# Substitutions in a minibinder against a Haloarcula phosphatidylethanolamine-binding protein

The starting design was a 94-residue minibinder that laid its first helix across a loop-rich surface of the Haloarcula phosphatidylethanolamine-binding protein. All structures and outcomes described here were computed, not measured.

Target sequence: MFVDPRAITHDLHVRRFGVEPQMAAGTMLLCLSVISPDMADLQLRSPAFDDGERIPEEHGYSAANTNPPLEVEHVPSDASSLLLIVDDPDAEEPAGKVWDHWLVWNIPPDIGRVPEGWTPAEATEGQNDFGEVGWGGPSPPDREHTYRFLLYALDTTLDLSPAADKDDVYDAASGHVVEKAQLNGTYPA

Starting design: NKELLKILWILIYRLMALRKGGPKDKIEILKDFLEIFKKYDGDGAKEIIKIIKKFIKKFSKVDEDDEEENKKIFKEAIKELKELYKKLLEEEKQ

Modelled complex:
Amino acid sequence: MFVDPRAITHDLHVRRFGVEPQMAAGTMLLCLSVISPDMADLQLRSPAFDDGERIPEEHGYSAANTNPPLEVEHVPSDASSLLLIVDDPDAEEPAGKVWDHWLVWNIPPDIGRVPEGWTPAEATEGQNDFGEVGWGGPSPPDREHTYRFLLYALDTTLDLSPAADKDDVYDAASGHVVEKAQLNGTYPA
Amino acid sequence: NKELLKILWILIYRLMALRKGGPKDKIEILKDFLEIFKKYDGDGAKEIIKIIKKFIKKFSKVDEDDEEENKKIFKEAIKELKELYKKLLEEEKQ
């Protein structure tokens, strides 16, 4: 088990057909369904921080622990739902895995804004790696980490229970990704 | 001691990463960190060692197939370690 680095680290690549290369989390695959750069108009932003900049302290796990507000623009017309994943690949060194902070699927494609401290009505939140449902904020133990806010436009909805983890979500989304956007934020130790 | 707090939070992360794992994996991590914390002096390290030894003992009594008891003891361990972390963090701020 420990010797399956494909499941853990790579990304894109390990194509083992049948689905999944897991790397620790999924992967891959995923997007191996066709994402076309020529049509990458989907945007994810936050009014609370600019891409690559610091996430406000209040969103941290030991602070108010609320999700930051997000804004979604240019969702493709053939999207049936949005999938949002927030994770931390810098946690691999101290924690031994990419740390999943927030999993939300079946977000309406016309949502436009995700408010701070969101209580979704129609979307489903999954279990994060703190063992809690919903947002679990940054709390890097060793140094500043970069957090990825990954937004996927899907041509389907996902039939998953709230106990689903990131691998389950990626397996269900495989073959359905129309477009992807990413916003990065940092948070100090 | 800031270094002690860093190591404790890393232990908590490593245990949480093993949430779905069996009790033997959790014992292994706890034993590894026990040896690390034994290298430190002071009341904070002693408190951490006490909790680690408590949960090594509790997990050692869990049958590998008893997922409910494993989950129950895991939740207790995470709760107690997080509570100790918060306590030590407040003491460091003073």

Binder Trp9 and Tyr13 hydrogen-bonded to target Ser139 and, with Ile10, lay against target Pro141. Binder Tyr13 and Met16 met target Trp99 and Phe130. Around this centre, binder Lys6, Arg14, Ala17 and Arg19 touched target Asp142, Ala95, Lys97 and Gly131, respectively. Binder Lys20 formed a salt bridge with target Asp165, while Lys82, on the binder's fourth helix, hydrogen-bonded to target Tyr61. Each mutant was built on and compared with the baseline, the best design up to that point.

## R14N, A17H and K20N

Together, R14N, A17H and K20N sharply decreased predicted affinity. The mutant could not be placed reliably on the target. Losing the charge that paired with target Asp165, or crowding target Lys97 with histidine, may have contributed.

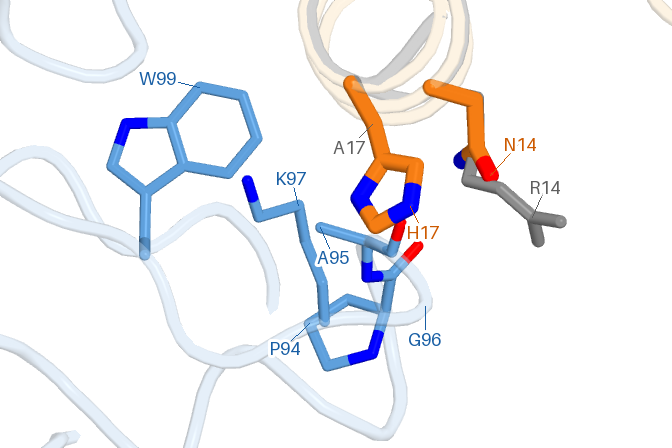
A17H and R14N overlaid on the baseline pose near target Ala95 and Lys97, with old side chains gray, new ones orange and target residues blue. In every panel, a dashed line is a polar contact in that particular model; the text goes by what most predictions agree on, which may be fewer bonds.

## K82R

The K82R mutant ranked lower. Arginine kept the hydrogen bond to target Tyr61 and added a salt bridge to target Glu132, so the contacts did not explain the decline.

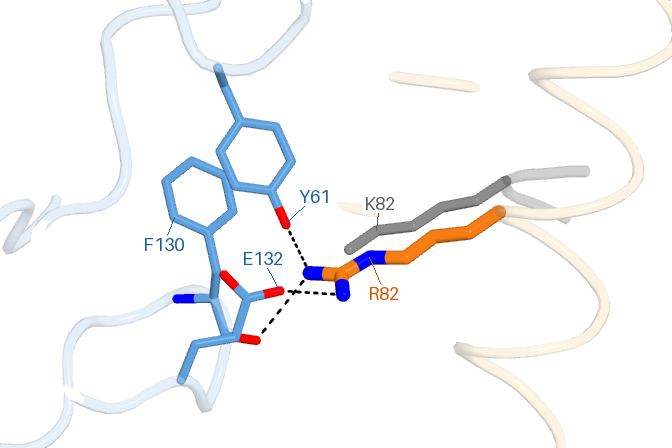
K82R beside target Tyr61, Phe130 and Glu132.

## Y13L

Y13L was predicted to be deleterious. Leucine still touched target Ala95, Trp99 and Pro141, but lost Phe130 and Ser139, including the backbone hydrogen bond. A new salt bridge between binder Lys82 and target Glu132 apparently could not replace tyrosine's reach and hydroxyl.

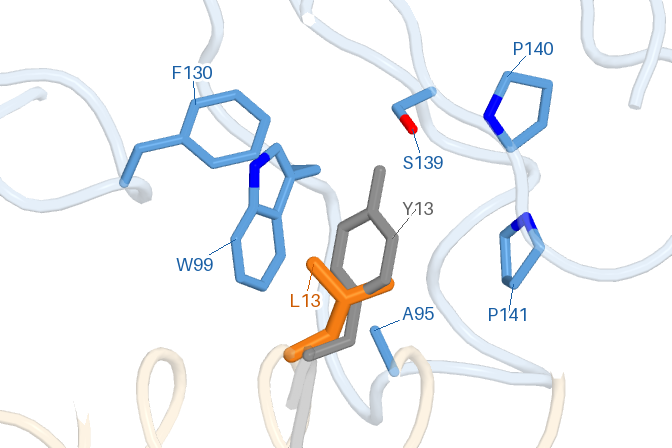
Y13L among target Trp99, Phe130 and Ser139.

## Y13W

The calculation strongly disfavored Y13W. Tryptophan gained target Ala91 and Pro140 but gave up Phe130 and the Ser139 hydrogen bond, suggesting that this site rewarded tyrosine's geometry more than aromatic bulk.

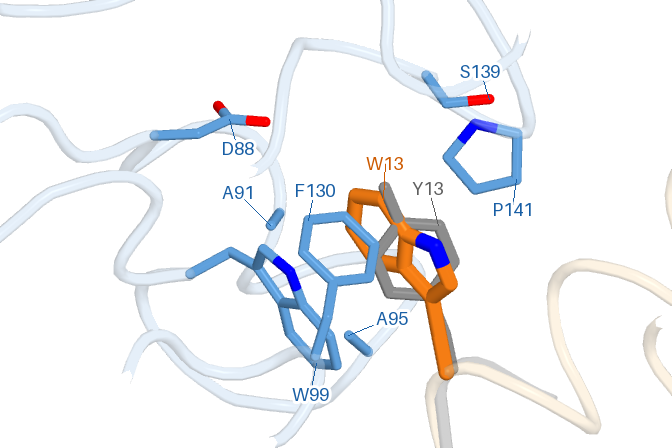
Y13W among target Ala91, Trp99 and Pro141.

## W9F

With W9F, the design was predicted to bind far more weakly. No dependable binding mode emerged. Phenylalanine lacks tryptophan's ring NH, so lost hydrogen bonding to target Ser139 was a plausible cause.

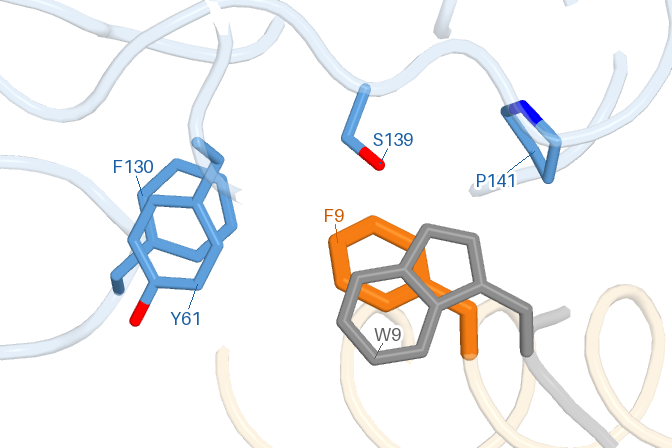
W9F near target Tyr61, Ser139 and Pro141.

## I10F, R19K and K82I

The combination of I10F, R19K and K82I ranked far lower. Its placement was uncertain. Isoleucine could not donate the hydrogen bond to target Tyr61, and phenylalanine may have crowded target Pro141, but the effects were inseparable.

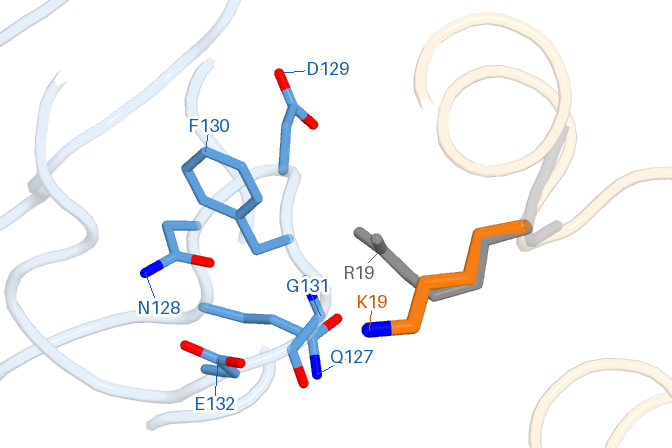
R19K overlaid on the baseline pose near target Asp129 and Gly131.

## R14L and A17I

Predicted affinity fell steeply with R14L and A17I. The complex was too uncertain to interpret, although branched hydrophobic side chains may have fitted poorly beside target Ala95 and Lys97, where flexible arginine and small alanine had sat.

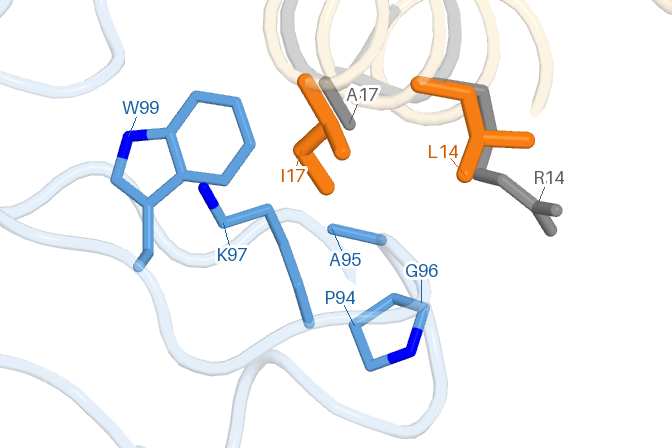
A17I and R14L superimposed on the baseline pose near target Ala95 and Lys97.

## I10A, M16L and K20E

I10A, M16L and K20E were jointly disfavored by the calculation. Leucine preserved the contacts with target Trp99 and Phe130, but alanine only grazed target Pro141, and the charge reversal removed the salt bridge to target Asp165. Binder Lys6, Tyr13 and Ala17 also lost contacts, which seemingly outweighed gains at binder Trp9 and Lys82.

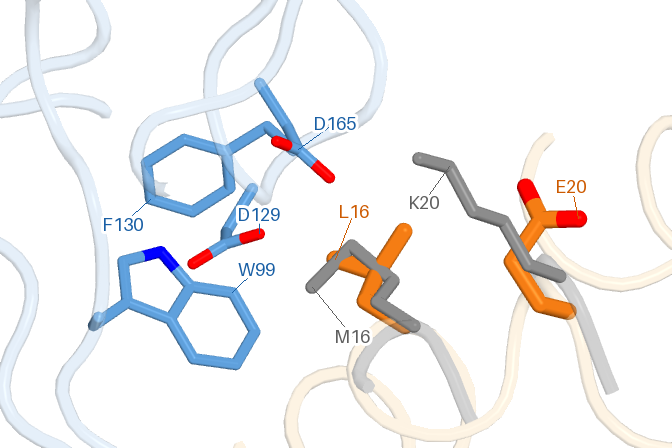
M16L and K20E near target Trp99, Phe130 and Asp165.

## K86D

K86D was predicted to be beneficial and entered the baseline. Neither side chain at this fourth-helix position engaged the target consistently, so direct contacts offered no explanation. Altered charge balance in the lysine-rich binder was one possibility.

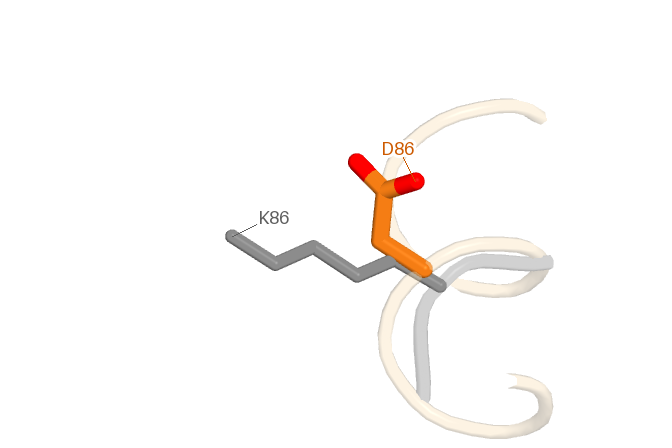
K86D, with no target residue close enough to be drawn.

## W9H, K82R and E83A

The mutant carrying W9H, K82R and E83A was predicted to bind more tightly, and all three substitutions were retained. Histidine, which like tryptophan has a ring NH, kept the hydrogen bonds to target Ser139 but no longer touched target Tyr61. Binder Arg82 now lay against that tyrosine while hydrogen-bonding to it, and binder Ala83 made no lasting contact. Elsewhere, binder Arg19 gained a salt bridge to target Asp129 and a hydrogen bond to the backbone of target Asn128. Since K82R alone had ranked lower, its effect may have depended on the other changes or been outweighed by them.

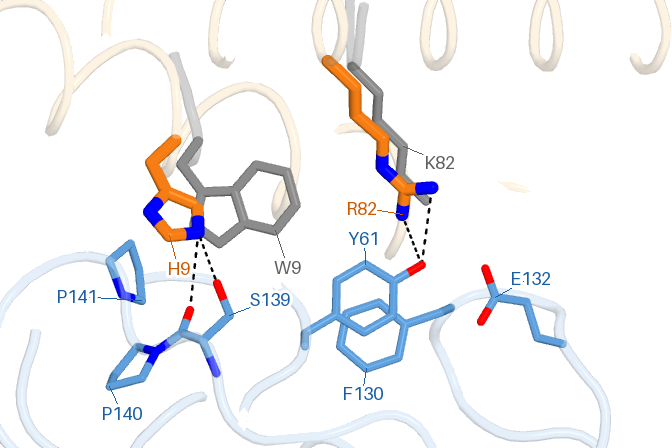
W9H and K82R near target Tyr61, Ser139 and Pro141.

## Y13W and R14Y

Pairing Y13W with R14Y greatly decreased predicted affinity. No trustworthy complex resulted. Y13W had already been strongly disfavored alone, and R14Y additionally removed an arginine that, in this baseline, hydrogen-bonded to the backbone of target Glu93 and Pro94.

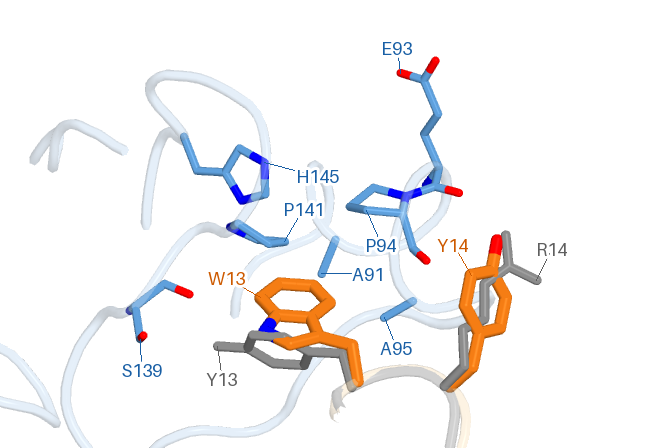
Y13W and R14Y overlaid on the baseline pose near target Glu93, Pro94 and Ser139.

## R14E, R19E and R82I

R14E, R19E and R82I together were predicted to be highly deleterious. The binder's position was left unresolved. Glutamate cannot replace arginine as a donor to backbone carbonyls, and binder Glu19 would probably repel target Asp129. Isoleucine also offered no hydrogen bond to target Tyr61.

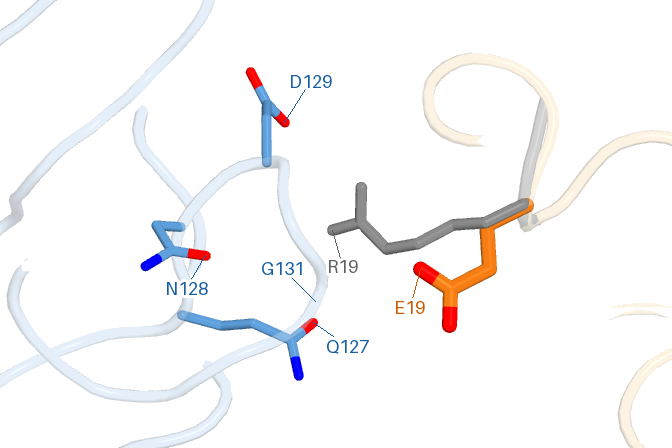
R19E superimposed on the baseline pose near target Gln127, Asn128 and Asp129.

## K6Q, H9Y and Y13I

The K6Q, H9Y and Y13I mutant ranked far below the baseline. It had no well-defined orientation, perhaps because both binder side chains that hydrogen-bonded to target Ser139 had been replaced at once.

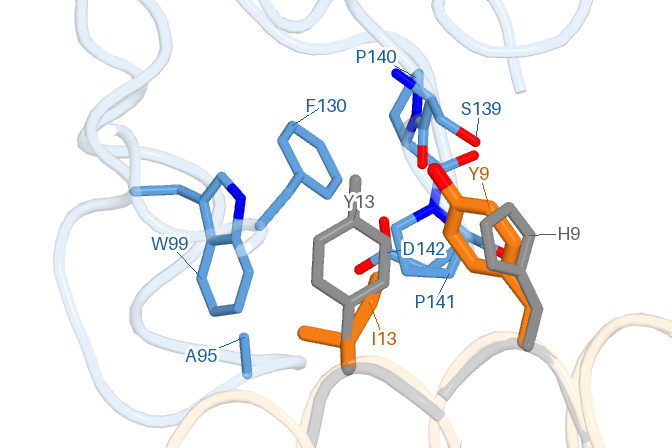
H9Y and Y13I overlaid on the baseline pose near target Trp99, Ser139 and Pro141.

## Y13F and R19V

Weaker binding was predicted for Y13F with R19V. Phenylalanine kept tyrosine's neighbours but lacked its hydrogen bond to target Ser139. Valine abandoned arginine's polar network with target Gln127, Asn128 and Asp129. Either loss could have accounted for the decline.

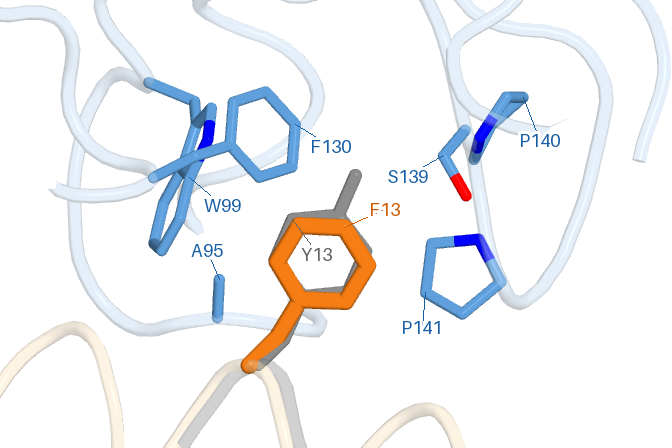
Y13F among target Trp99, Phe130 and Ser139.

## Y13A, M16Y and R82W

Y13A, M16Y and R82W were heavily disfavored by the calculation. Alanine reached only target Trp99, vacating much of the central site. Binder Tyr16 kept methionine's partners, while binder Trp82 touched target Tyr61 without hydrogen-bonding. Removal of the central ring probably contributed, though it was not tested alone.

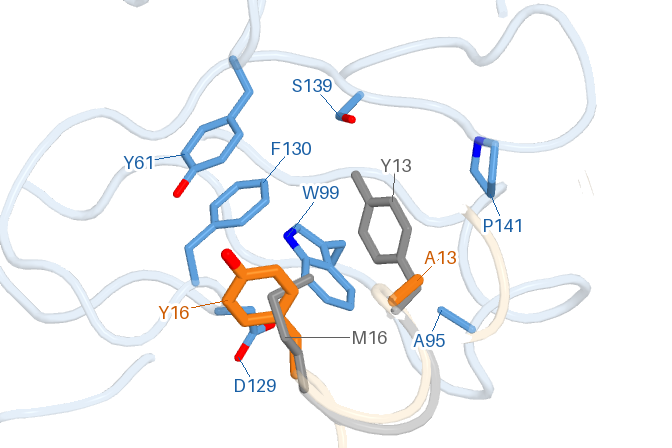
Y13A and M16Y near target Trp99, Phe130 and Pro141.

## K6M and M16L

Predicted affinity increased with K6M and M16L, and both were carried forward. Binder Met6 still touched target Asp142, and binder Leu16 still met target Trp99 and Phe130, so the contacts left the gain unexplained. Leucine may have fitted those rings well, but it had also appeared in a disfavored combination and was never tested separately.

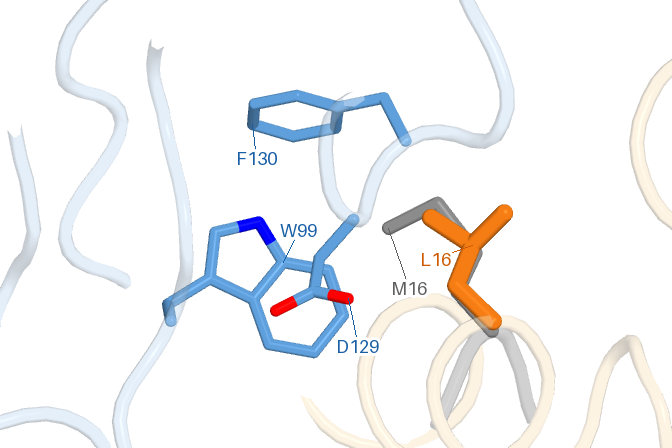
M16L beside target Trp99, Asp129 and Phe130.

## Y13R, A17F and R19Y

The mutant combining Y13R, A17F and R19Y was predicted to bind much more weakly. No credible arrangement was found. Possible causes included a charge in the largely nonpolar central site, crowding at target Lys97 and loss of the salt bridge to target Asp129.

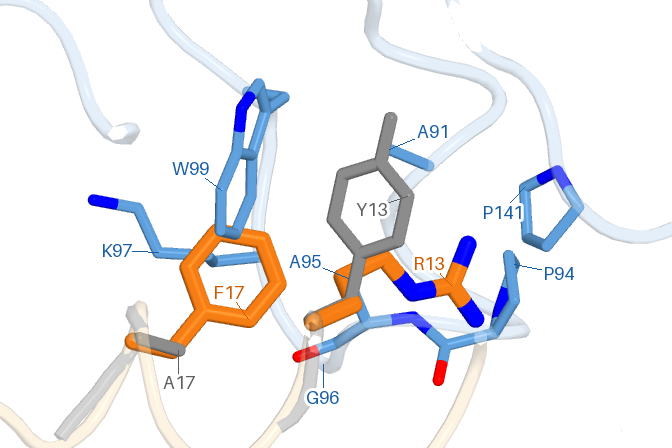
Y13R and A17F overlaid on the baseline pose near target Ala95, Lys97 and Trp99.

## The final design: K6M, W9H, M16L, K82R, E83A and K86D

The best design overall carried these six substitutions and ranked far higher than the start, with a confidently predicted interface.

Final design: NKELLMILHILIYRLLALRKGGPKDKIEILKDFLEIFKKYDGDGAKEIIKIIKKFIKKFSKVDEDDEEENKKIFKEAIKELRALYDKLLEEEKQ

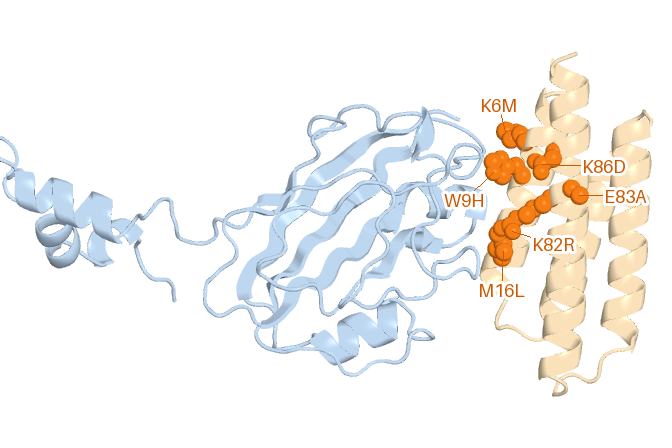
The final complex, with the target pale blue, the binder pale orange and side chains that differ from the start as orange spheres.

The predictions favored a binder helix presenting Tyr13 to target Ala95, Trp99, Phe130 and Pro141, with a hydrogen bond to the Ser139 backbone. Every mutant lacking this tyrosine ranked lower. Binder position 9 appeared to need a ring NH for target Ser139, supplied by histidine or tryptophan but not phenylalanine. Binder Ile10, Leu16 or Met16, and a small Ala17 completed the nonpolar face, and position 6 accepted methionine.

At the rim, the favored binder was basic: Arg14 addressed the backbone of target Glu93 and Pro94, Arg19 the loop around target Asp129, Lys20 target Asp165, and Arg82 target Tyr61. The predictions argued against acidic residues at binder positions 14, 19 and 20, bulk at 17, and hydrophobic replacements at 82, although these preferences were inferred from combined substitutions.